Target, a CBM6 domain-containing protein from Bacteroidota (possibly one domain of it): MIKQISEWKFVIYYNFLLNFAPASTLPYKGFTGKGFVEINTTKNLKIKFNITIPQDGEYAIDFRYANGNGPINTDNKCAMRSLVVNNQQIGTVVFLQRGQGKWSNWGFSNALIVKLNKGTYPASVILEPVNANMNIRVNQAMLDEVRIVRLK

Starting minibinder: MTLEEFVEEQAKEAAKKSPEVLPKFKKNAKRYLKILKMGLRSEENIKLMFKHVKNLADELIKEYEKEQKQ

Predicted structure:
Amino acid sequence: MIKQISEWKFVIYYNFLLNFAPASTLPYKGFTGKGFVEINTTKNLKIKFNITIPQDGEYAIDFRYANGNGPINTDNKCAMRSLVVNNQQIGTVVFLQRGQGKWSNWGFSNALIVKLNKGTYPASVILEPVNANMNIRVNQAMLDEVRIVRLK
Amino acid sequence: MTLEEFVEEQAKEAAKKSPEVLPKFKKNAKRYLKILKMGLRSEENIKLMFKHVKNLADELIKEYEKEQKQ
Repeated sequence: MIKQISEWKFVIYYNFLLNFAPASTLPYKGFTGKGFVEINTTKNLKIKFNITIPQDGEYAIDFRYANGNGPINTDNKCAMRSLVVNNQQIGTVVFLQRGQGKWSNWGFSNALIVKLNKGTYPASVILEPVNANMNIRVNQAMLDEVRIVRLK
Repeated sequence: MTLEEFVEEQAKEAAKKSPEVLPKFKKNAKRYLKILKMGLRSEENIKLMFKHVKNLADELIKEYEKEQKQ
């Protein structure tokens, strides 16, 4: 295991989504910081935030979330959103159900890979029509943080 | 074992118990295969996908049995 590779590939940028959207009052626990936000088909359809990239590179972006929807054979197996950075759609973020009723069981979404130059960029997590393919009726998750890690 | 192979295995097991759920099982399993192509970056999310497929047949059989009772 090479120490230099870990340091070079590891740029932690965390941003608490409650800084950019109304905090949830639901009684779930295990979030970091001061709270979390709810997304669904009527709440927080677009959450705008900024990301600051300290060095040109390739970055992985994912989200800390909870999703206790169920049962698994119903309308909601995951929530889906589009990630947009600097007005470019980066891809789809998927918030898989993490156990029926387990709304305090937090983990990380899939990571989206993007090349970014040094700078500060507007970013957003958006419910778009393309995110409606499977479980659109509920399409709900609790979001805590966005995480950005430099890969190279 | 790939998720596709696991889906086939679970379909065979479900057919032994209640072949009537196979259409819904296959429909839902195809959705998981689509999600796999979109979102696999971590071992944790891959394990969640297998867990979802494993439990899918049991939940569909439970739903079918509930509907058969009056």

The target's site combines strand residues, including Cys78, Met80, Val94, Leu96 and Ile113, with loops spanning Pro71 to Thr74, Gln97 to Arg98 and Phe108 to Ala111, plus Met134. The binder meets it with helix 2, helix 3 and the loop between them. The structures and binding effects described here may be plausible, but all are computed and none is measured.

Here N28R, M38L, E44L and L48I are examined together. Predicted binding is greatly diminished, with no reliable pose. In the starting design, Asn28 hydrogen-bonds to the target's Lys77, Met38 rests on its Met80 and Val94, Glu44 forms a salt bridge with its Arg98, and Leu48 lies against its Leu96 and Arg98. Leucine cannot keep that salt bridge, though no single change can be blamed.

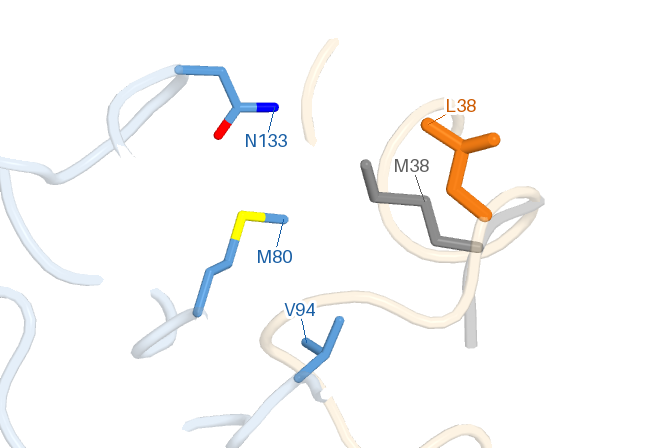
M38L on the earlier pose, with the old side chain gray, the new one orange and the target's Met80, Val94 and Asn133 blue. Dashes in these pictures mark polar contacts in a single prediction; the discussion ignores those that don't recur across predictions.

Where M38K, E44P, L60F and E63P are made, modelled affinity falls sharply and no convincing complex forms. Lysine brings charge to Met38's hydrophobic contact, and the prolines may distort helix 3. They also remove Glu44's salt bridge and Glu63's hydrogen bond to the target's Asn73, the residue Leu60 touches.

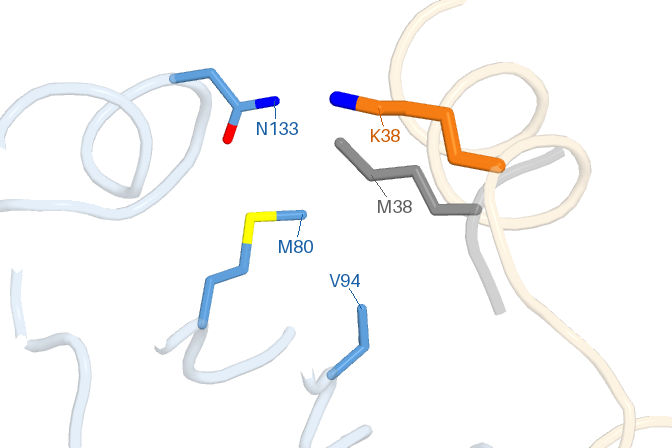
M38K on the earlier pose, near the target's Met80, Val94 and Asn133.

Variant L56R, assessed against the target: a large loss in predicted affinity. Leu56 in helix 3 sits against the target's Asn73, whereas the arginine variant finds no dependable pose. A long, charged side chain probably fits poorly beside this loop.

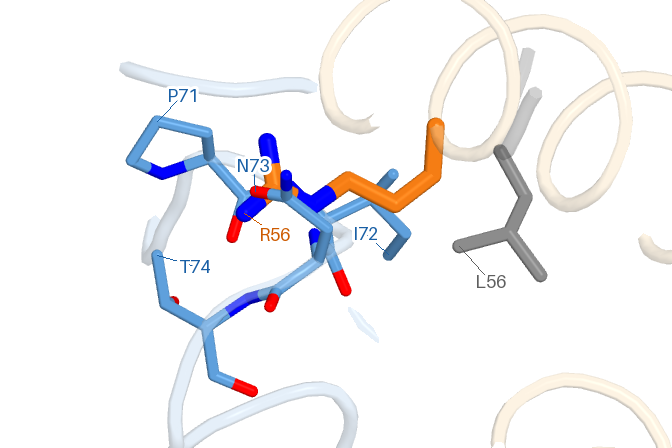
L56R on the earlier pose, beside the target's Pro71 to Thr74.

H52N is predicted to give a better binder. His52 in helix 3 touches the target's Ile72, Leu96 and Gln97 and hydrogen-bonds to the Gln97 backbone. Asparagine keeps that bond and the Ile72 contact, suggesting that a smaller polar group does the job with an easier fit. This becomes the working design.

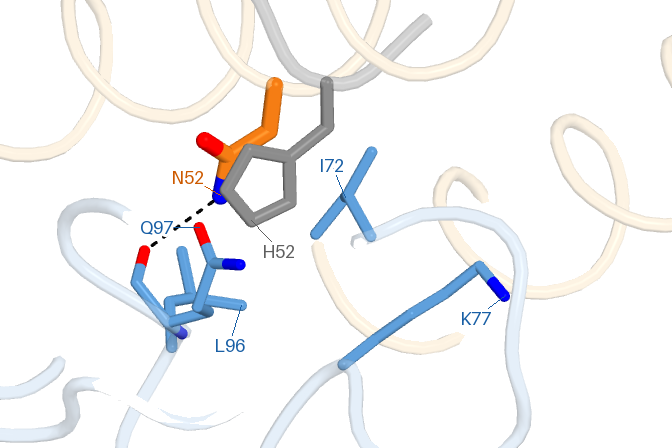
H52N among the target's Ile72, Lys77, Leu96 and Gln97.

Here L56V is examined. Computed binding is essentially unaffected. Valine touches the target's Ile72 and Asn73, as leucine does in the working design. The binder's Glu59 gains hydrogen bonds to the backbone of both, and its Arg31 reaches the target's Asn135, without clear benefit. Leu56 stays.

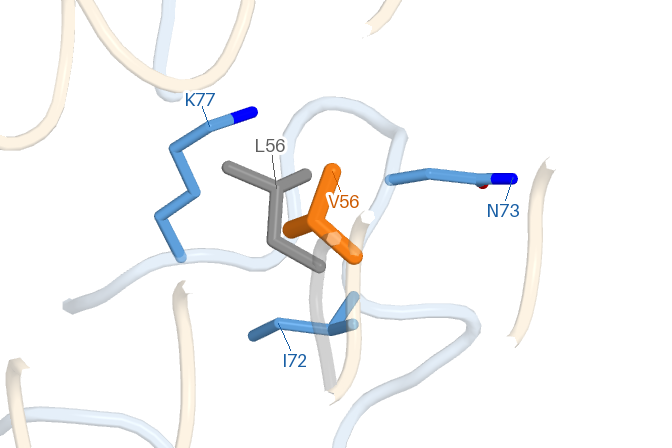
L56V beside the target's Ile72, Asn73 and Lys77.

Where G39R is made, expected affinity drops steeply and the binder has no settled pose. Gly39, in the binder's loop, only grazes the target's Lys3 and Asn110 to Leu112. Arginine may be too bulky here, or the loop may need glycine's backbone freedom.

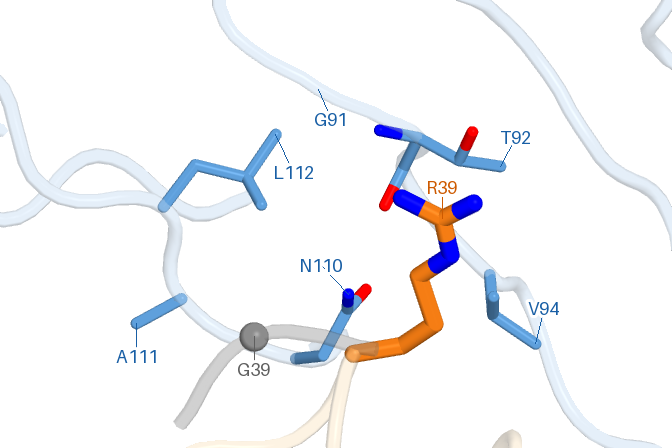
G39R on the earlier pose, near the target's Val94 and Asn110 to Leu112.

Variant E59N with L60Y: a large gain in predicted affinity. Before, Glu59 leans on the target's Ile72 and Asn73, and Leu60 on Asn73. Now Asn59 hydrogen-bonds to the Ile72 backbone, while Tyr60 keeps the Asn73 contact and bonds to both backbone and side chain of the target's Thr74. The binder's Leu40 and Asn45 also reach the target's Leu96, and its Arg31 meets Lys77 on the target. Satisfying the loop's polar groups plausibly helps, though the two changes cannot be separated. Both enter the working design.

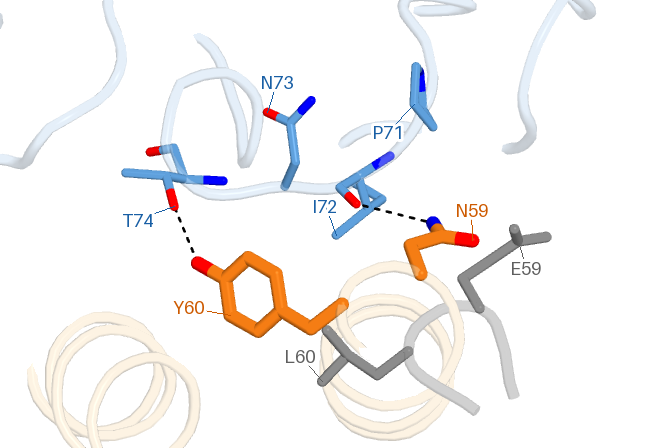
E59N and L60Y along the target's Pro71 to Thr74.

N28D, Y32M, N45K and N55I together are predicted to make a much worse binder, with no credible pose. In the working design, Asn28 and Tyr32 contact the target's Lys77, Asn55 touches its Ile72, and Asn45 hydrogen-bonds to its Phe108 backbone. Lysine may be too long to keep that bond, but any of these changes could contribute.

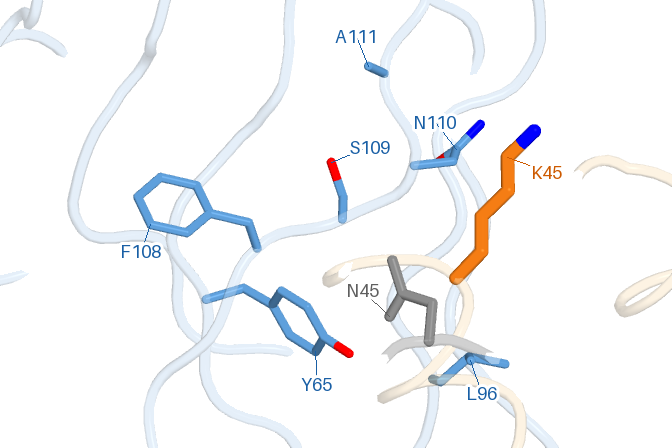
N45K on the earlier pose, near the target's Leu96 and Phe108 to Ala111.

Here K24H and N59W are examined. Modelled binding is greatly diminished. Lys24 in helix 2 only brushes the target's Thr74, and histidine makes no lasting contact. Trp59 lies on the target's Asn73 and Thr74 but gives up the Ile72 backbone bond. The binder's Asn28 and Arg31 also lose their packing on the target's Lys77, and Met38 leaves its Val94. Trading a hydrogen bond for bulk seems the likelier cause.

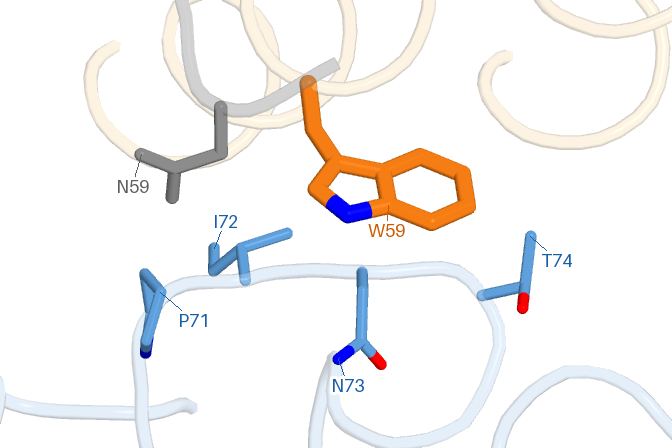
N59W beside the target's Pro71 to Thr74.

Where N52G and E63D are made, computed affinity plunges and no trustworthy pose remains. Glu63 has little contact with the target's Asn73 by now, so suspicion falls on Gly52. It has no side chain to reach the target's Ile72 or Gln97 backbone, and may loosen helix 3.

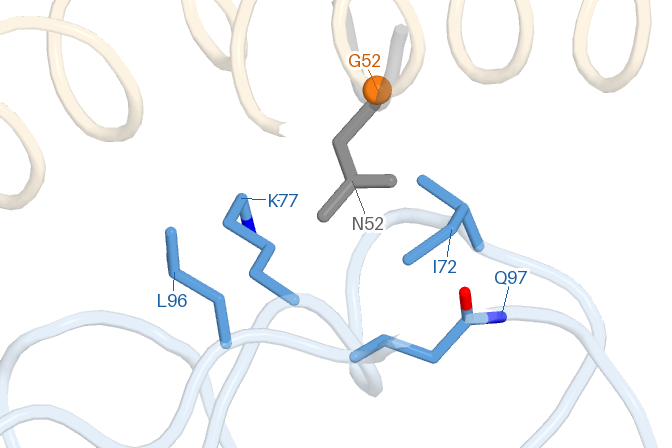
N52G on the earlier pose, among the target's Ile72, Leu96 and Gln97.

Variant L56V, on the current working design: a large loss in predicted affinity. Leu56 still touches the target's Ile72 and Asn73, but the valine variant now lacks a reliable pose. The contacts do not explain why a previously neutral change fares so differently alongside Asn59 and Tyr60.

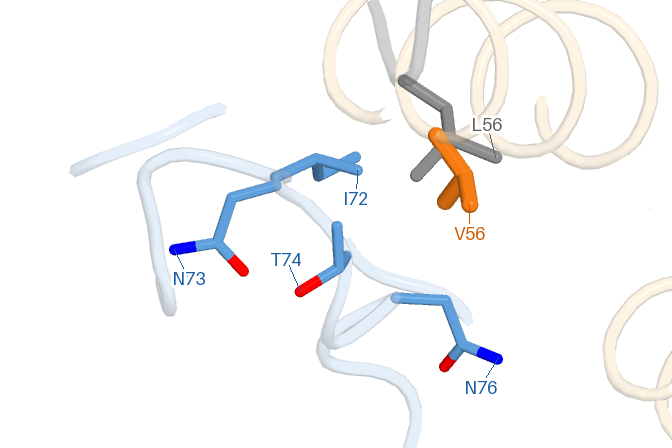
L56V beside the target's Ile72, Asn73, Thr74 and Asn76.

P23E, R31F, L40V and L56T together are predicted to give a better binder. The pose shifts. Arg31 in helix 2 lies against the target's Met134, Asn135 and like-charged Lys77, whereas Phe31 settles on its Cys78, Met80 and Met134, sulfur-bearing residues that suit an aromatic ring. In the binder's loop, Leu40 touches the target's Leu96 and Asn110, while Val40 contacts Ala111 and Ile113 and forms a backbone-to-backbone hydrogen bond with Ala111.

Thr56 keeps only a faint touch on the target's Ile72, and position 23 has no steady contact either way. The binder's Arg41 gains the target's Asn110, while Asn28, Ile35 and Met38 lose their packing on the target's Lys77, Met80 and Val94, respectively. Relieved repulsion and the new backbone pairing may explain the gain, but no change is isolated. All four join the working design.

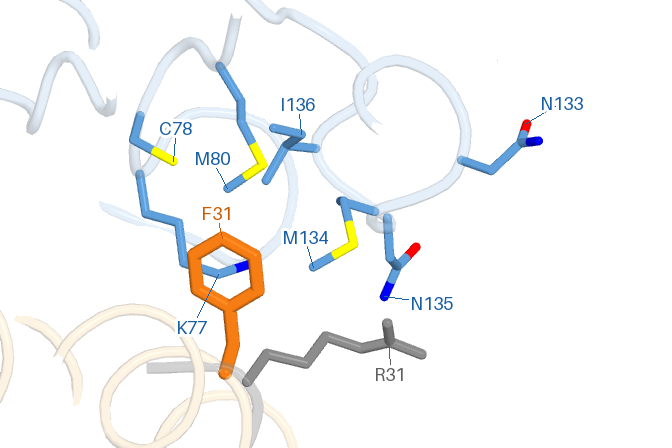
R31F among the target's Lys77, Cys78, Met80 and Met134.

Here G39F is examined. Predicted binding is diminished. Where glycine hardly meets the target, phenylalanine lies on its Val94, Leu96 and Asn110, and the binder's Asn45 and Met49 gain Leu96 contacts too. However, the pose moves, and the backbone hydrogen bonds from Met38 and Val40 to the target's Asn110 and Ala111 disappear. As with arginine, bulk here seems to keep the loop from seating. Gly39 stays.

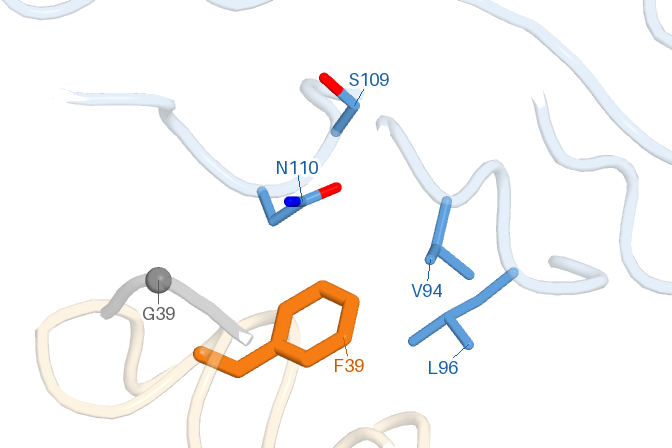
G39F near the target's Val94, Leu96 and Asn110, with the old binder laid onto the new pose.

Where N28Q, F31L, Y32R and N59E are made, expected affinity falls heavily, leaving no convincing pose. Asn28 and Tyr32 make only marginal contacts by now. More probably the cost comes from removing the ring at 31 from the target's Cys78, Met80 and Met134, or the amide at 59 from its Ile72 backbone.

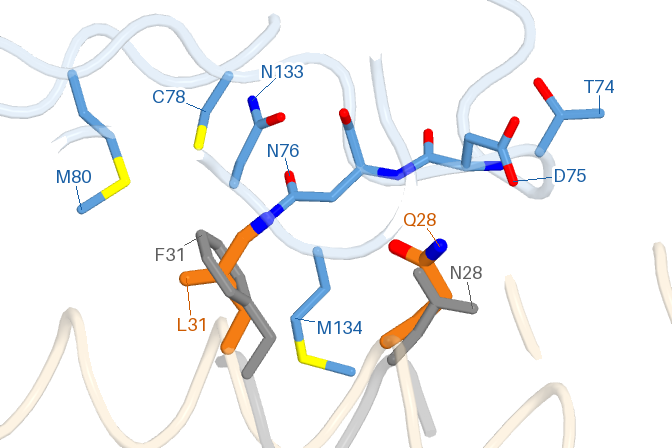
F31L and N28Q near the target's Thr74, Cys78, Met80 and Met134.

Variant N28Q, K34I, M49L and N52P: a large loss in predicted affinity, with no dependable pose. Asn28, Lys34 and Met49 have little or no contact with the target. Pro52 is the natural suspect, since it cannot donate a hydrogen bond to the target's Gln97 backbone and may kink helix 3.

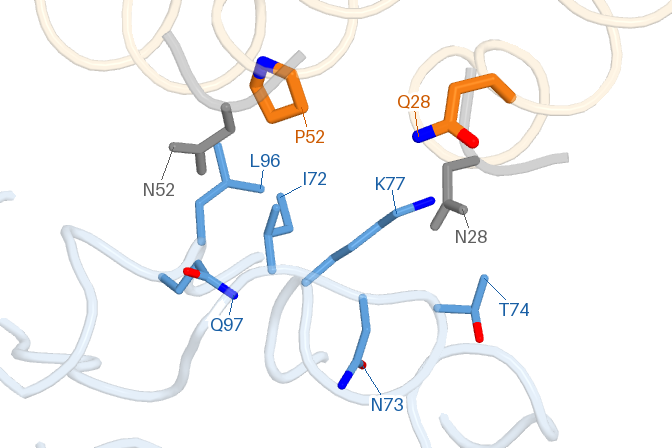
N28Q and N52P near the target's Ile72, Asn73, Thr74 and Gln97.

F31T is predicted to make a much worse binder. Threonine gives up the ring's contacts with the target's Cys78, Met80 and Met134 and merely skims its Thr92. The pose shifts, and the binder's Met38 and Val40 lose their backbone hydrogen bonds. This suggests that Phe31 also holds the neighboring loop in place.

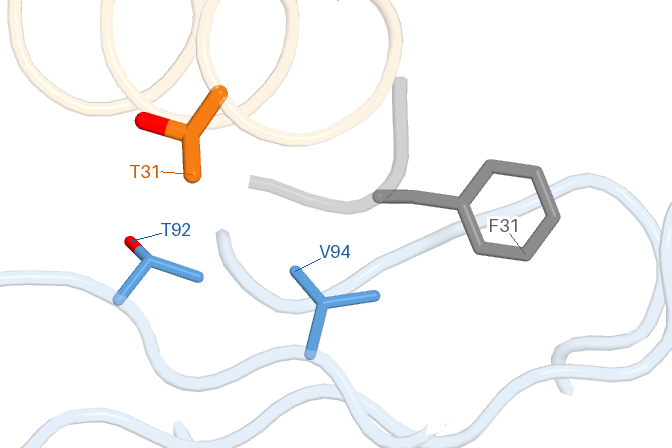
F31T near the target's Thr92 and Val94, with the old binder laid onto the new pose.

The best design carries P23E, R31F, L40V, H52N, L56T, E59N and L60Y. It is predicted to bind far better than the start, with a confidently modelled interface.

Final sequence: MTLEEFVEEQAKEAAKKSPEVLEKFKKNAKFYLKILKMGVRSEENIKLMFKNVKNTADNYIKEYEKEQKQ

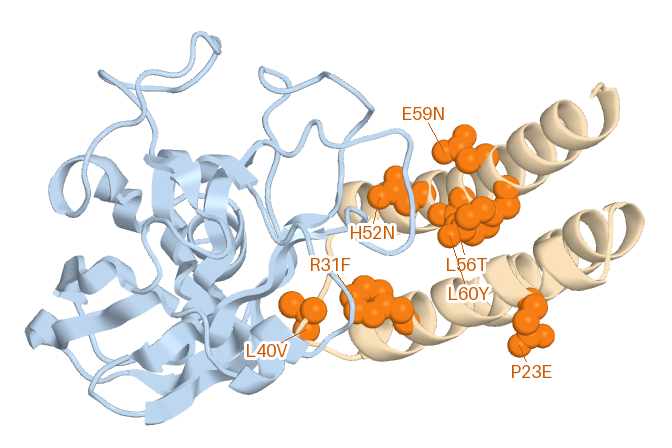
The final complex, with the target pale blue, the binder pale orange and side chains that differ from the start as orange spheres.

The predictions favor an aromatic ring at binder position 31, against the target's Cys78, Met80 and Met134, with hydrophobic Ile35 and Met38 covering the target's Val94, Met80 and Thr92. They favor glycine at 39, between Met38 and Val40, whose backbones bond to the target's Asn110 and Ala111. Along helix 3, the preferred design uses asparagines at 45, 52 and 59 to bond to the target's backbone at Phe108, Gln97 and Ile72. It also keeps acidic Glu44 opposite the target's Arg98 and hydrophobic Leu48 on its Leu96, though neither is tested alone. Tyr60 arrives with a large predicted gain but is not among the final design's main contacts.

The predictions disfavor bulk at 39, threonine at 31 and arginine at 56, where tolerance of smaller residues depends on the rest of the design. On the weaker evidence of combined changes, they also argue against tryptophan at 59, glycine at 52 and proline in helix 3.